User: The target is a DUF4125 domain-containing protein: MSFANEDIIEKILARELKMFLSVPSIRKSSCQDYPESFKLHRKAQFSCWSRDTLESYLCDLEKAEENGINLMTHKYARMDNLIPPLSSNPLIDTIARYHCAWQRSMIKKYPGIMSGGRPLSSAEDSAFLTSFETYLRGELETYSDATLELLNKDILAKNAQGINMAEELYTFLVKDMGYDSLDEAEQASSKTRR

The starting nanobody, numbered sequentially like the target, is: EVQLLESGGGEVQPGGSLRLSCAASGFAFLLRYMHWYRQAPGKQREWVSTISPRSSTEYAESVKGRFTISRDNAKNTLYLQMSSLRAEDTAVYYCARWPLGSDNTDVWGQGTLVTVKP

Here is the predicted structure of the unmutated complex.
């Protein structure tokens, strides 16, 4: 658990929440009715990022606001292929490959925790369900080149240390729910399954 | 396949009580925030209540003190105890599961009708 970056994460969450609540109602999700779940999910992700990456992303949010751009609307439009790609930066492919590999490992190791989630690959996209990969690429396309470079640096550093960033994210979530570890939460999930 | 199946709806007199159930399958129910929504005829679907994995609860102002959300994690079942029912509580009631982590997909049940007769 890191609180070293709590100040900047709270600033990011406030700006993202404002954008999230402004996404048009025809695409309204249940998270818009109870935003604490949105904030928890985003906080878990941002807790995995370096301060340099967080500062760059805050700048991206500030620039979007100054230009009247809602990054959340753009992300969801890209997930549904409603607008052209927002970025052609090749780091998007690199970052997506690392995150998909990490997500695949989580699905294999923790099938209880990961059950009922998005399909992994964009090849599995359908009219009714968007894959993890498509969701992730939609978000990465909203990041500036500077943020992508810094996030890639974070990813390479984590990989060099043998750290799975998806594992870090889900560990944060299950600890918030009162479990001491992913193993404990997985065992609890298995006991309630038939 | 993820499923949510509501039951327990019916007709009731004003001031009456009903208990709704939602049977969940295909996911780790004990790790999830769970919700009740309702949709009255000709109106938009509205949030009613939320319960966290640790059983912390929240309620829409219109139902506070009359409705109680609860969960049985061993049975993968969500409940809504409704008391002091009023005509404006007439609606189809839905249970819902919110996303966890990067899983941003809502899951909804088919709904159960509650009718409060004048």
């Amino acid at each position: 658990m890191s609180f070293a970056n709590e100040d900047i994460i709270e600033k990011i969450l406030a700006r993202e929440l404002k954008m999230f609540l402004s996404v048009p109602s025809i695409r309204k999700s249940s998270c818009q009715d109870y935003p604490e779940s949105f904030k928890l999910h985003r906080k878990a992700q941002f807790s995995c990022w370096s301060r340099d990456t967080l500062e760059s992303y805050l700048c991206d949010l500030e620039k979007a606001e100054e230009n009247g751009i809602n990054l959340m609307t753009h992300k969801y439009a890209r997930m549904d292929n409603l607008i052209p790609p927002l970025s052609s930066n090749p780091l998007i492919d690199t970052i997506a490959r690392y995150h998909c590999a990490w997500q695949r490992s989580m699905i294999k190791k923790y099938p209880g925790i990961m059950s009922g989630g998005r399909p992994l690959s964009s090849a599995e996209d359908s009219a009714f369900l968007t894959s993890f990969e498509t969701y992730l690429r939609g978000e990465l396309e909203t990041y500036s080149d500077a943020t992508l470079e810094l996030l890639n640096k974070d990813i390479l550093a984590k990989n060099a240390q043998g750290i799975n960033m998806a594992e870090e994210l889900y560990t944060f979530l299950v600890k918030d729910m009162g479990y001491d570890s992913l193993d404990e939460a997985e065992q609890a999930s298995s006991k309630t399954r038939r | 396949e993820v499923q949510l199946l509501e039951s327990g709806g019916g007709e009731v007199q004003p001031g009456g009580s009903l208990r709704l159930s939602c049977a969940a399958s295909g996911f780790a129910f004990l790790l999830r925030y769970m919700h009740w929504y309702r949709q009255a005829p000709g109106k938009q679907r509205e949030w009613v209540s939320t319960i966290s994995p640790r059983s912390s609860t929240e309620y829409a102002e219109s139902v506070k003190g009359r409705f109680t959300i609860s969960r049985d994690n061993a049975k993968n079942t969500l409940y809504l105890q409704m008391s002091s029912l009023r005509a404006e509580d007439t609606a189809v009631y839905y249970c819902a599961r919110w996303p966890l982590g990067s899983d941003n997909t809502d899951v909804w049940g088919q709904g159960t009708l509650v009718t409060v007769k004048p």

All structures and binding effects here are computed rather than measured. What does Pro99→Gly do in the binder's CDR3?

Model: Predicted affinity increases greatly, making this the working design. Pro99 only grazes target Cys31, and glycine has no steady partner. However, the pose shifts and binder Trp98 and Asp103 reach target Phe38, so flexibility may help this loop settle.

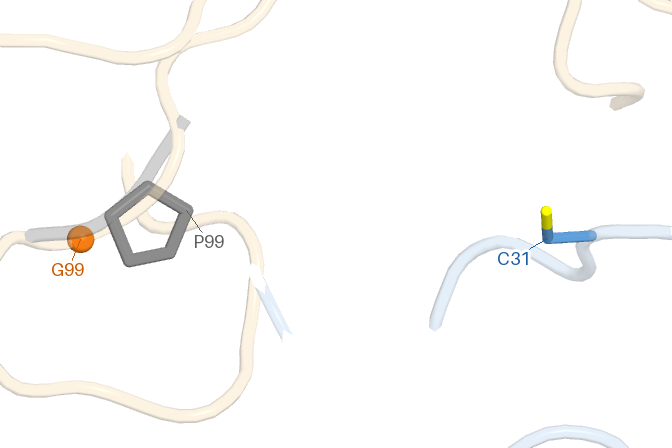
Pro99→Gly near target Cys31, with the old side chain gray, the new one orange and target residues blue. These views use one predicted model apiece and draw its polar contacts as dashes; the discussion ignores those that don't recur across predictions.

User: What about Phe27→Asp, His35→Ser and Glu58→Tyr together?

Model: The calculation strongly disfavors them. In CDR1, Asp27 forms a salt bridge with target Arg193 while Ser35 has no stable contact, and CDR2's Tyr58 hydrogen-bonds to target Tyr34. The binder moves and loses packing against target Leu40 and Ser189, which may outweigh those gains.

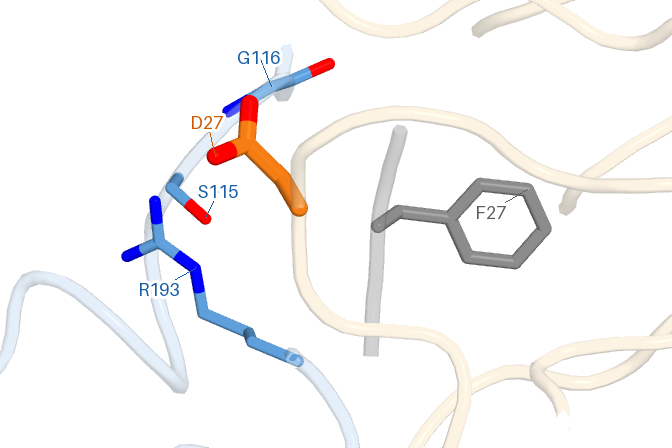
Phe27→Asp with target Ser115, Gly116 and Arg193.

User: And Phe27→Ile with Asp103→Asn?

Model: This mutant is predicted to be highly deleterious, and it has no reliable pose. Neutral asparagine cannot reproduce Asp103's salt bridge to target Lys75, a plausible cause, although the CDR1 change may contribute.

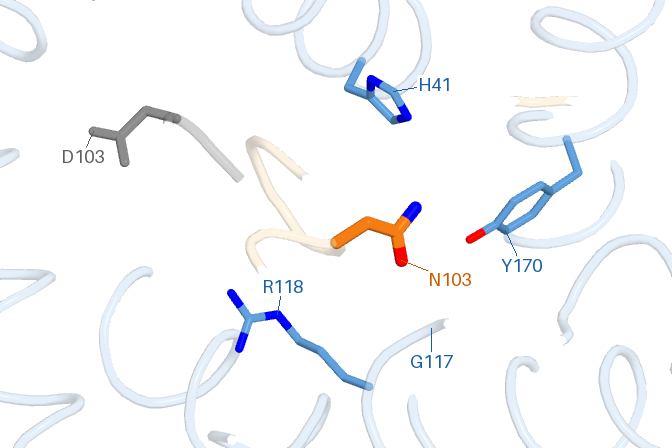
Asp103→Asn near target His41, Arg118 and Tyr170, with the old binder laid onto the new pose.

User: How does Trp98→Leu fare?

Model: The modelled interaction gets weaker. The CDR3 tryptophan rests against target Phe20, Ser37 and Phe38, whereas leucine meets only target Ser30 in a shifted pose. A flat ring may fit here better than a branched chain.

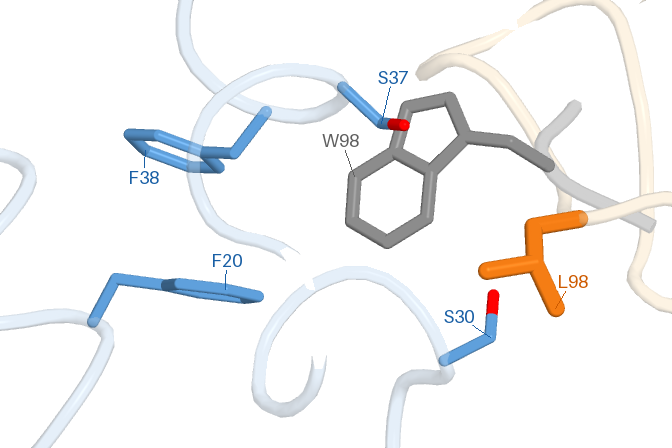
Trp98→Leu with target Phe20, Ser30, Ser37 and Phe38.

User: What about Trp98→His with Asn104→Tyr?

Model: Predicted affinity increases, and both changes join the working design. His98 hydrogen-bonds to target Ser37 and lies against target His41. Where Asn104 made little contact, Tyr104 packs among target Tyr76, Met79, Arg118 and Tyr135 and hydrogen-bonds to that arginine. Either change, or both, could be responsible.

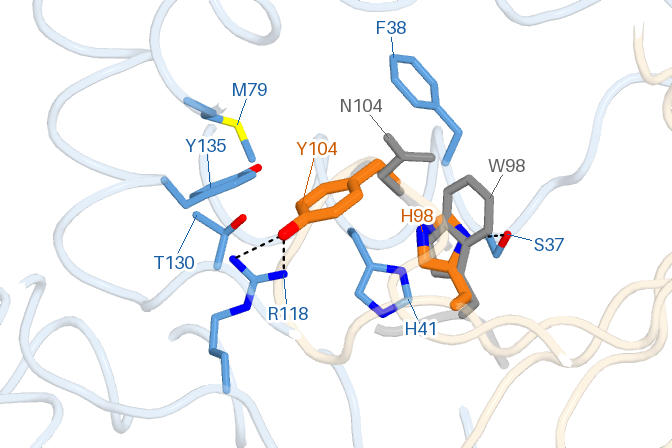
Trp98→His and Asn104→Tyr with target Ser37, His41, Met79, Arg118 and Tyr135.

User: And Asp103→Leu?

Model: The modelled interaction gets much weaker. Leucine still touches target Phe38 and Arg42, but loses the salt bridge to target Lys75 and the hydrogen bonds to target Tyr76 and Tyr135, and the pose shifts. This site appears to need a carboxylate, which similar bulk cannot replace.

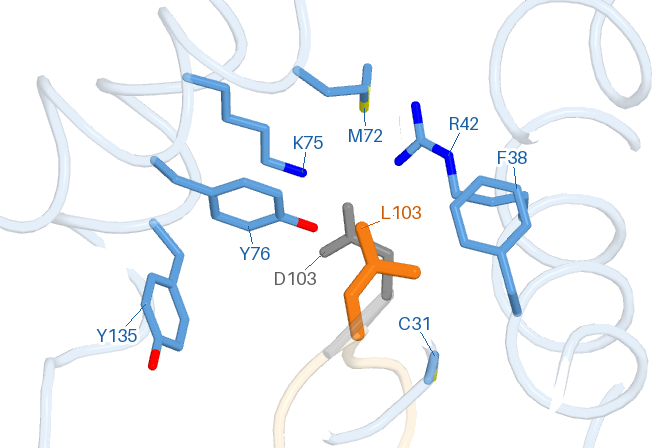
Asp103→Leu with target Phe38, Arg42, Lys75, Tyr76 and Tyr135.

User: What does Leu100→Phe do?

Model: It is disfavored by the calculation. The ring keeps this CDR3 leucine's partners, target Tyr170 and Leu173, and adds target Ile113 and Met177. The contacts do not explain the loss, though the hydrophobic patch may suit leucine's shape better.

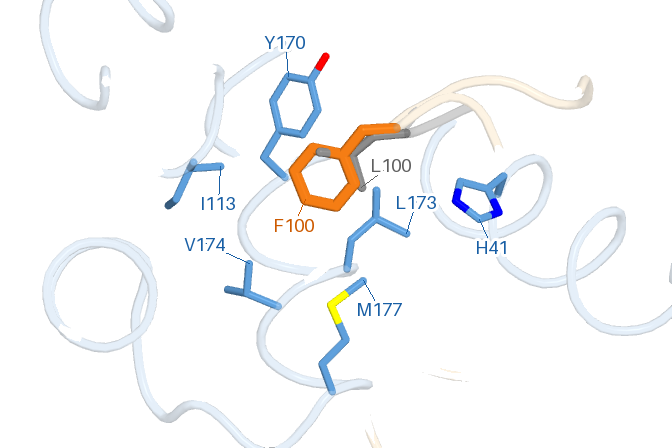
Leu100→Phe with target Ile113, Tyr170, Leu173 and Met177.

User: How about Leu30→Trp, Tyr104→Trp and Asp106→Asn?

Model: Predicted affinity decreases sharply. In a shifted pose, Trp104 lies along target Met114 to Gly117, away from the tyrosine's site. CDR1's Trp30 trades target Ala188 for Tyr179, and binder position 106 remains marginal. The larger rings may force the rearrangement, but no change is isolated.

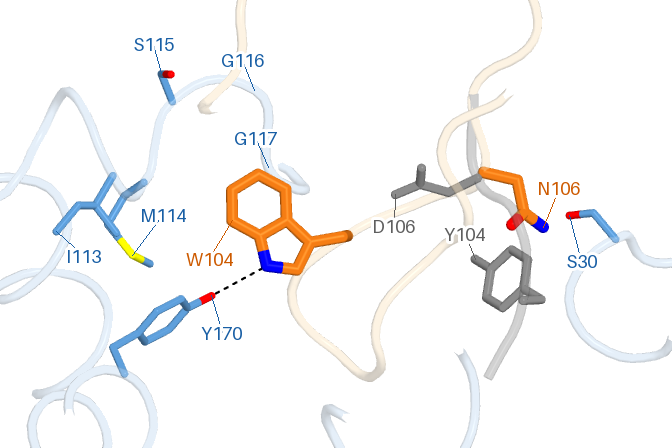
Tyr104→Trp and Asp106→Asn near target Ser30 and Met114 to Gly117, with the old binder laid onto the new pose.

User: And Tyr33→Leu, Arg54→Tyr and Gly101→Tyr?

Model: The calculation heavily disfavors this mutant and cannot place it with confidence. In the working design, Tyr33 covers target Ser37, Leu40 and His41, Arg54 meets target Met177 and Gly178, and Gly101 skims the surface. Lost packing or crowding could each matter.

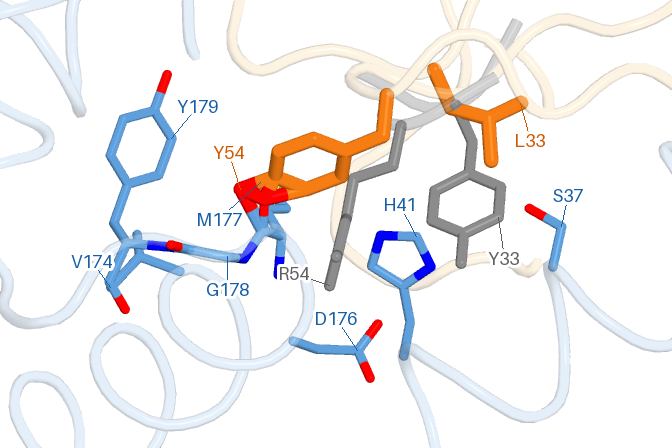
Tyr33→Leu and Arg54→Tyr with target Ser37, His41, Met177 and Gly178.

User: What about Gly101→Thr alone?

Model: It is predicted to be deleterious. Threonine gains packing with target Leu169 and Tyr170, but neighbouring binder Leu100 loses target Leu173. This suggests there is little room for a side chain at this point in CDR3.

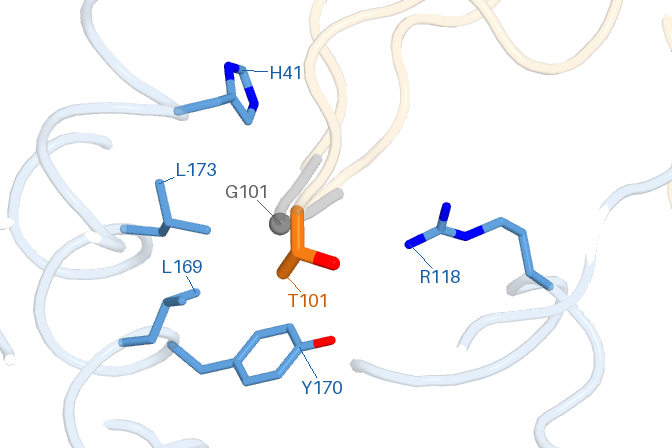
Gly101→Thr with target Leu169, Tyr170 and Leu173.

User: How do Leu30→Phe, Tyr33→Ile and Tyr104→Arg fare?

Model: The modelled interaction becomes far weaker. Phe30 widens its contacts, but Ile33 retains only target Ser37. Arg104 forms a salt bridge with target Asp80 yet sits close to target Arg118. Charge repulsion and lost aromatic packing are both possible causes.

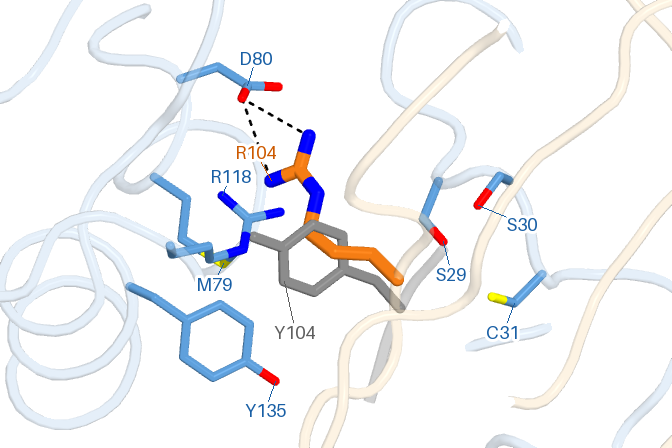
Tyr104→Arg with target Met79, Asp80, Arg118 and Tyr135.

User: And His98→Phe?

Model: It is predicted to be about neutral, so the working design keeps histidine. Phenylalanine preserves the packing against target Ser37 and His41 without the hydrogen bond to the serine, suggesting that the ring matters more than that bond.

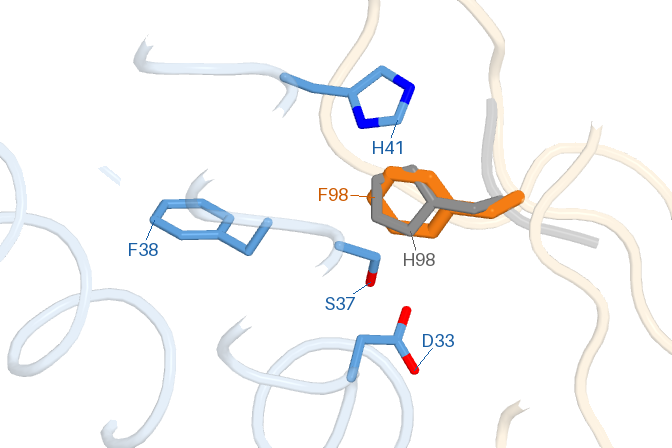
His98→Phe with target Ser37, Phe38 and His41.

User: What does Ala28→His do?

Model: Predicted affinity falls steeply, and no dependable pose emerges. This CDR1 alanine lightly brushes target Gly112, Ser115 and Ser189, so histidine may be too large for the gap.

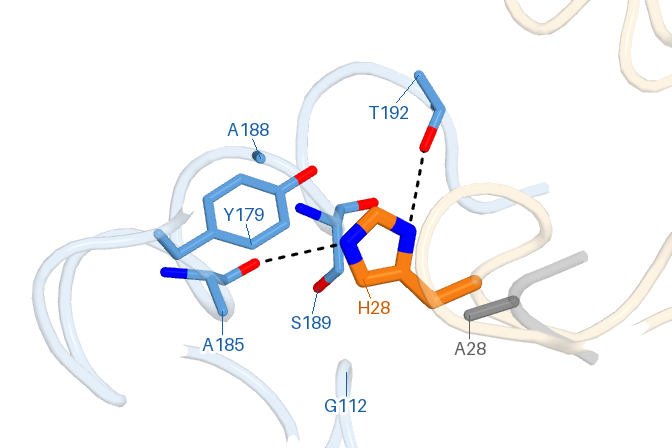
Ala28→His with target Gly112, Tyr179 and Ser189.

User: What about Tyr33→Phe, Gly99→Pro and Tyr104→Gly?

Model: The calculation favors this mutant, which becomes the working design. Phe33 keeps target Ser37, Leu40 and His41 without needing a hydroxyl. The Pro99 backbone and binder His98 both gain hydrogen bonds to target His41, while Gly104 gives up the tyrosine's packing.

Removing proline helped earlier, so its effect may depend on its neighbours, with Gly104 perhaps supplying flexibility now. No single change can take the credit.

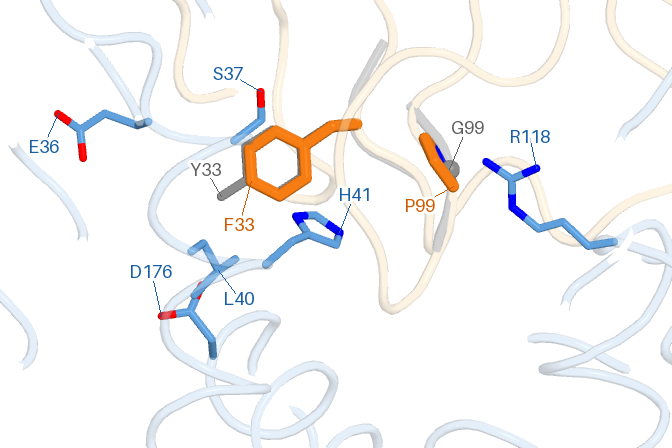
Tyr33→Phe and Gly99→Pro with target Ser37, Leu40 and His41.

User: And Pro53→Val, Arg54→Asn and Ser102→Tyr?

Model: Together they are predicted to be very deleterious. In CDR2, Val53 still meets target Met177, but Asn54 hardly reaches it and loses arginine's hydrogen bond to the target Asp176 backbone. CDR3's Tyr102 adds packing with target Arg118 and Phe132, which either fails to compensate or itself strains the loop.

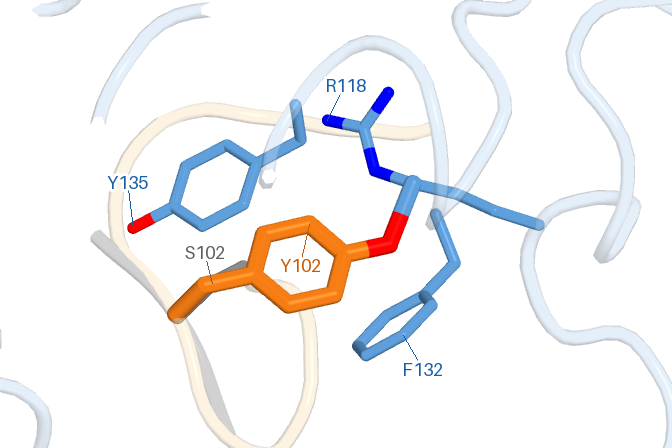
Ser102→Tyr with target Arg118, Phe132 and Tyr135.

User: Which design comes out best, and what does this target want?

Model: The best carries Tyr33→Phe, Trp98→His and Asn104→Gly relative to the start, with much higher predicted affinity and a confidently modelled interface: EVQLLESGGGEVQPGGSLRLSCAASGFAFLLRFMHWYRQAPGKQREWVSTISPRSSTEYAESVKGRFTISRDNAKNTLYLQMSSLRAEDTAVYYCARHPLGSDGTDVWGQGTLVTVKP

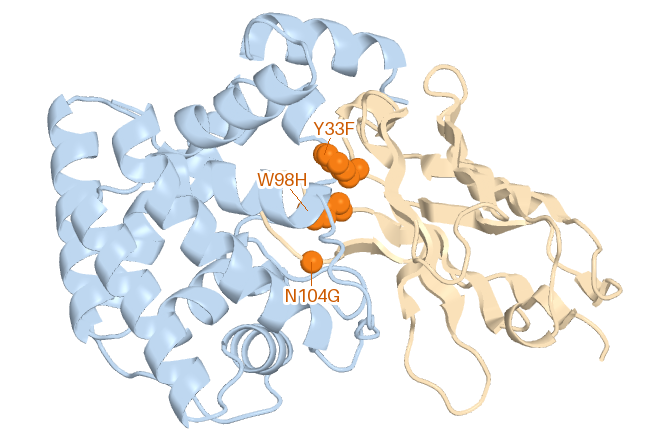
The final complex, with the target pale blue, the binder pale orange and side chains that differ from the start as orange spheres.

The predictions favor aspartate at binder position 103, pairing with target Lys75 and Arg42 and hydrogen-bonding to target Tyr76 and Tyr135. They favor rings at binder positions 33 and 98 against the target helix bearing Ser37 and His41, and leucine at 100 against target Tyr170 and Leu173. Binder Leu31, Pro53 and Arg54 surround target Met177, though none is tested alone.

They disfavor removing the charge at binder position 103, placing leucine at 98, or enlarging Ala28, Leu100 or Gly101, even where that adds contacts. Binder positions 99 and 104 seem best judged together, since every favored mutant has glycine at one of them.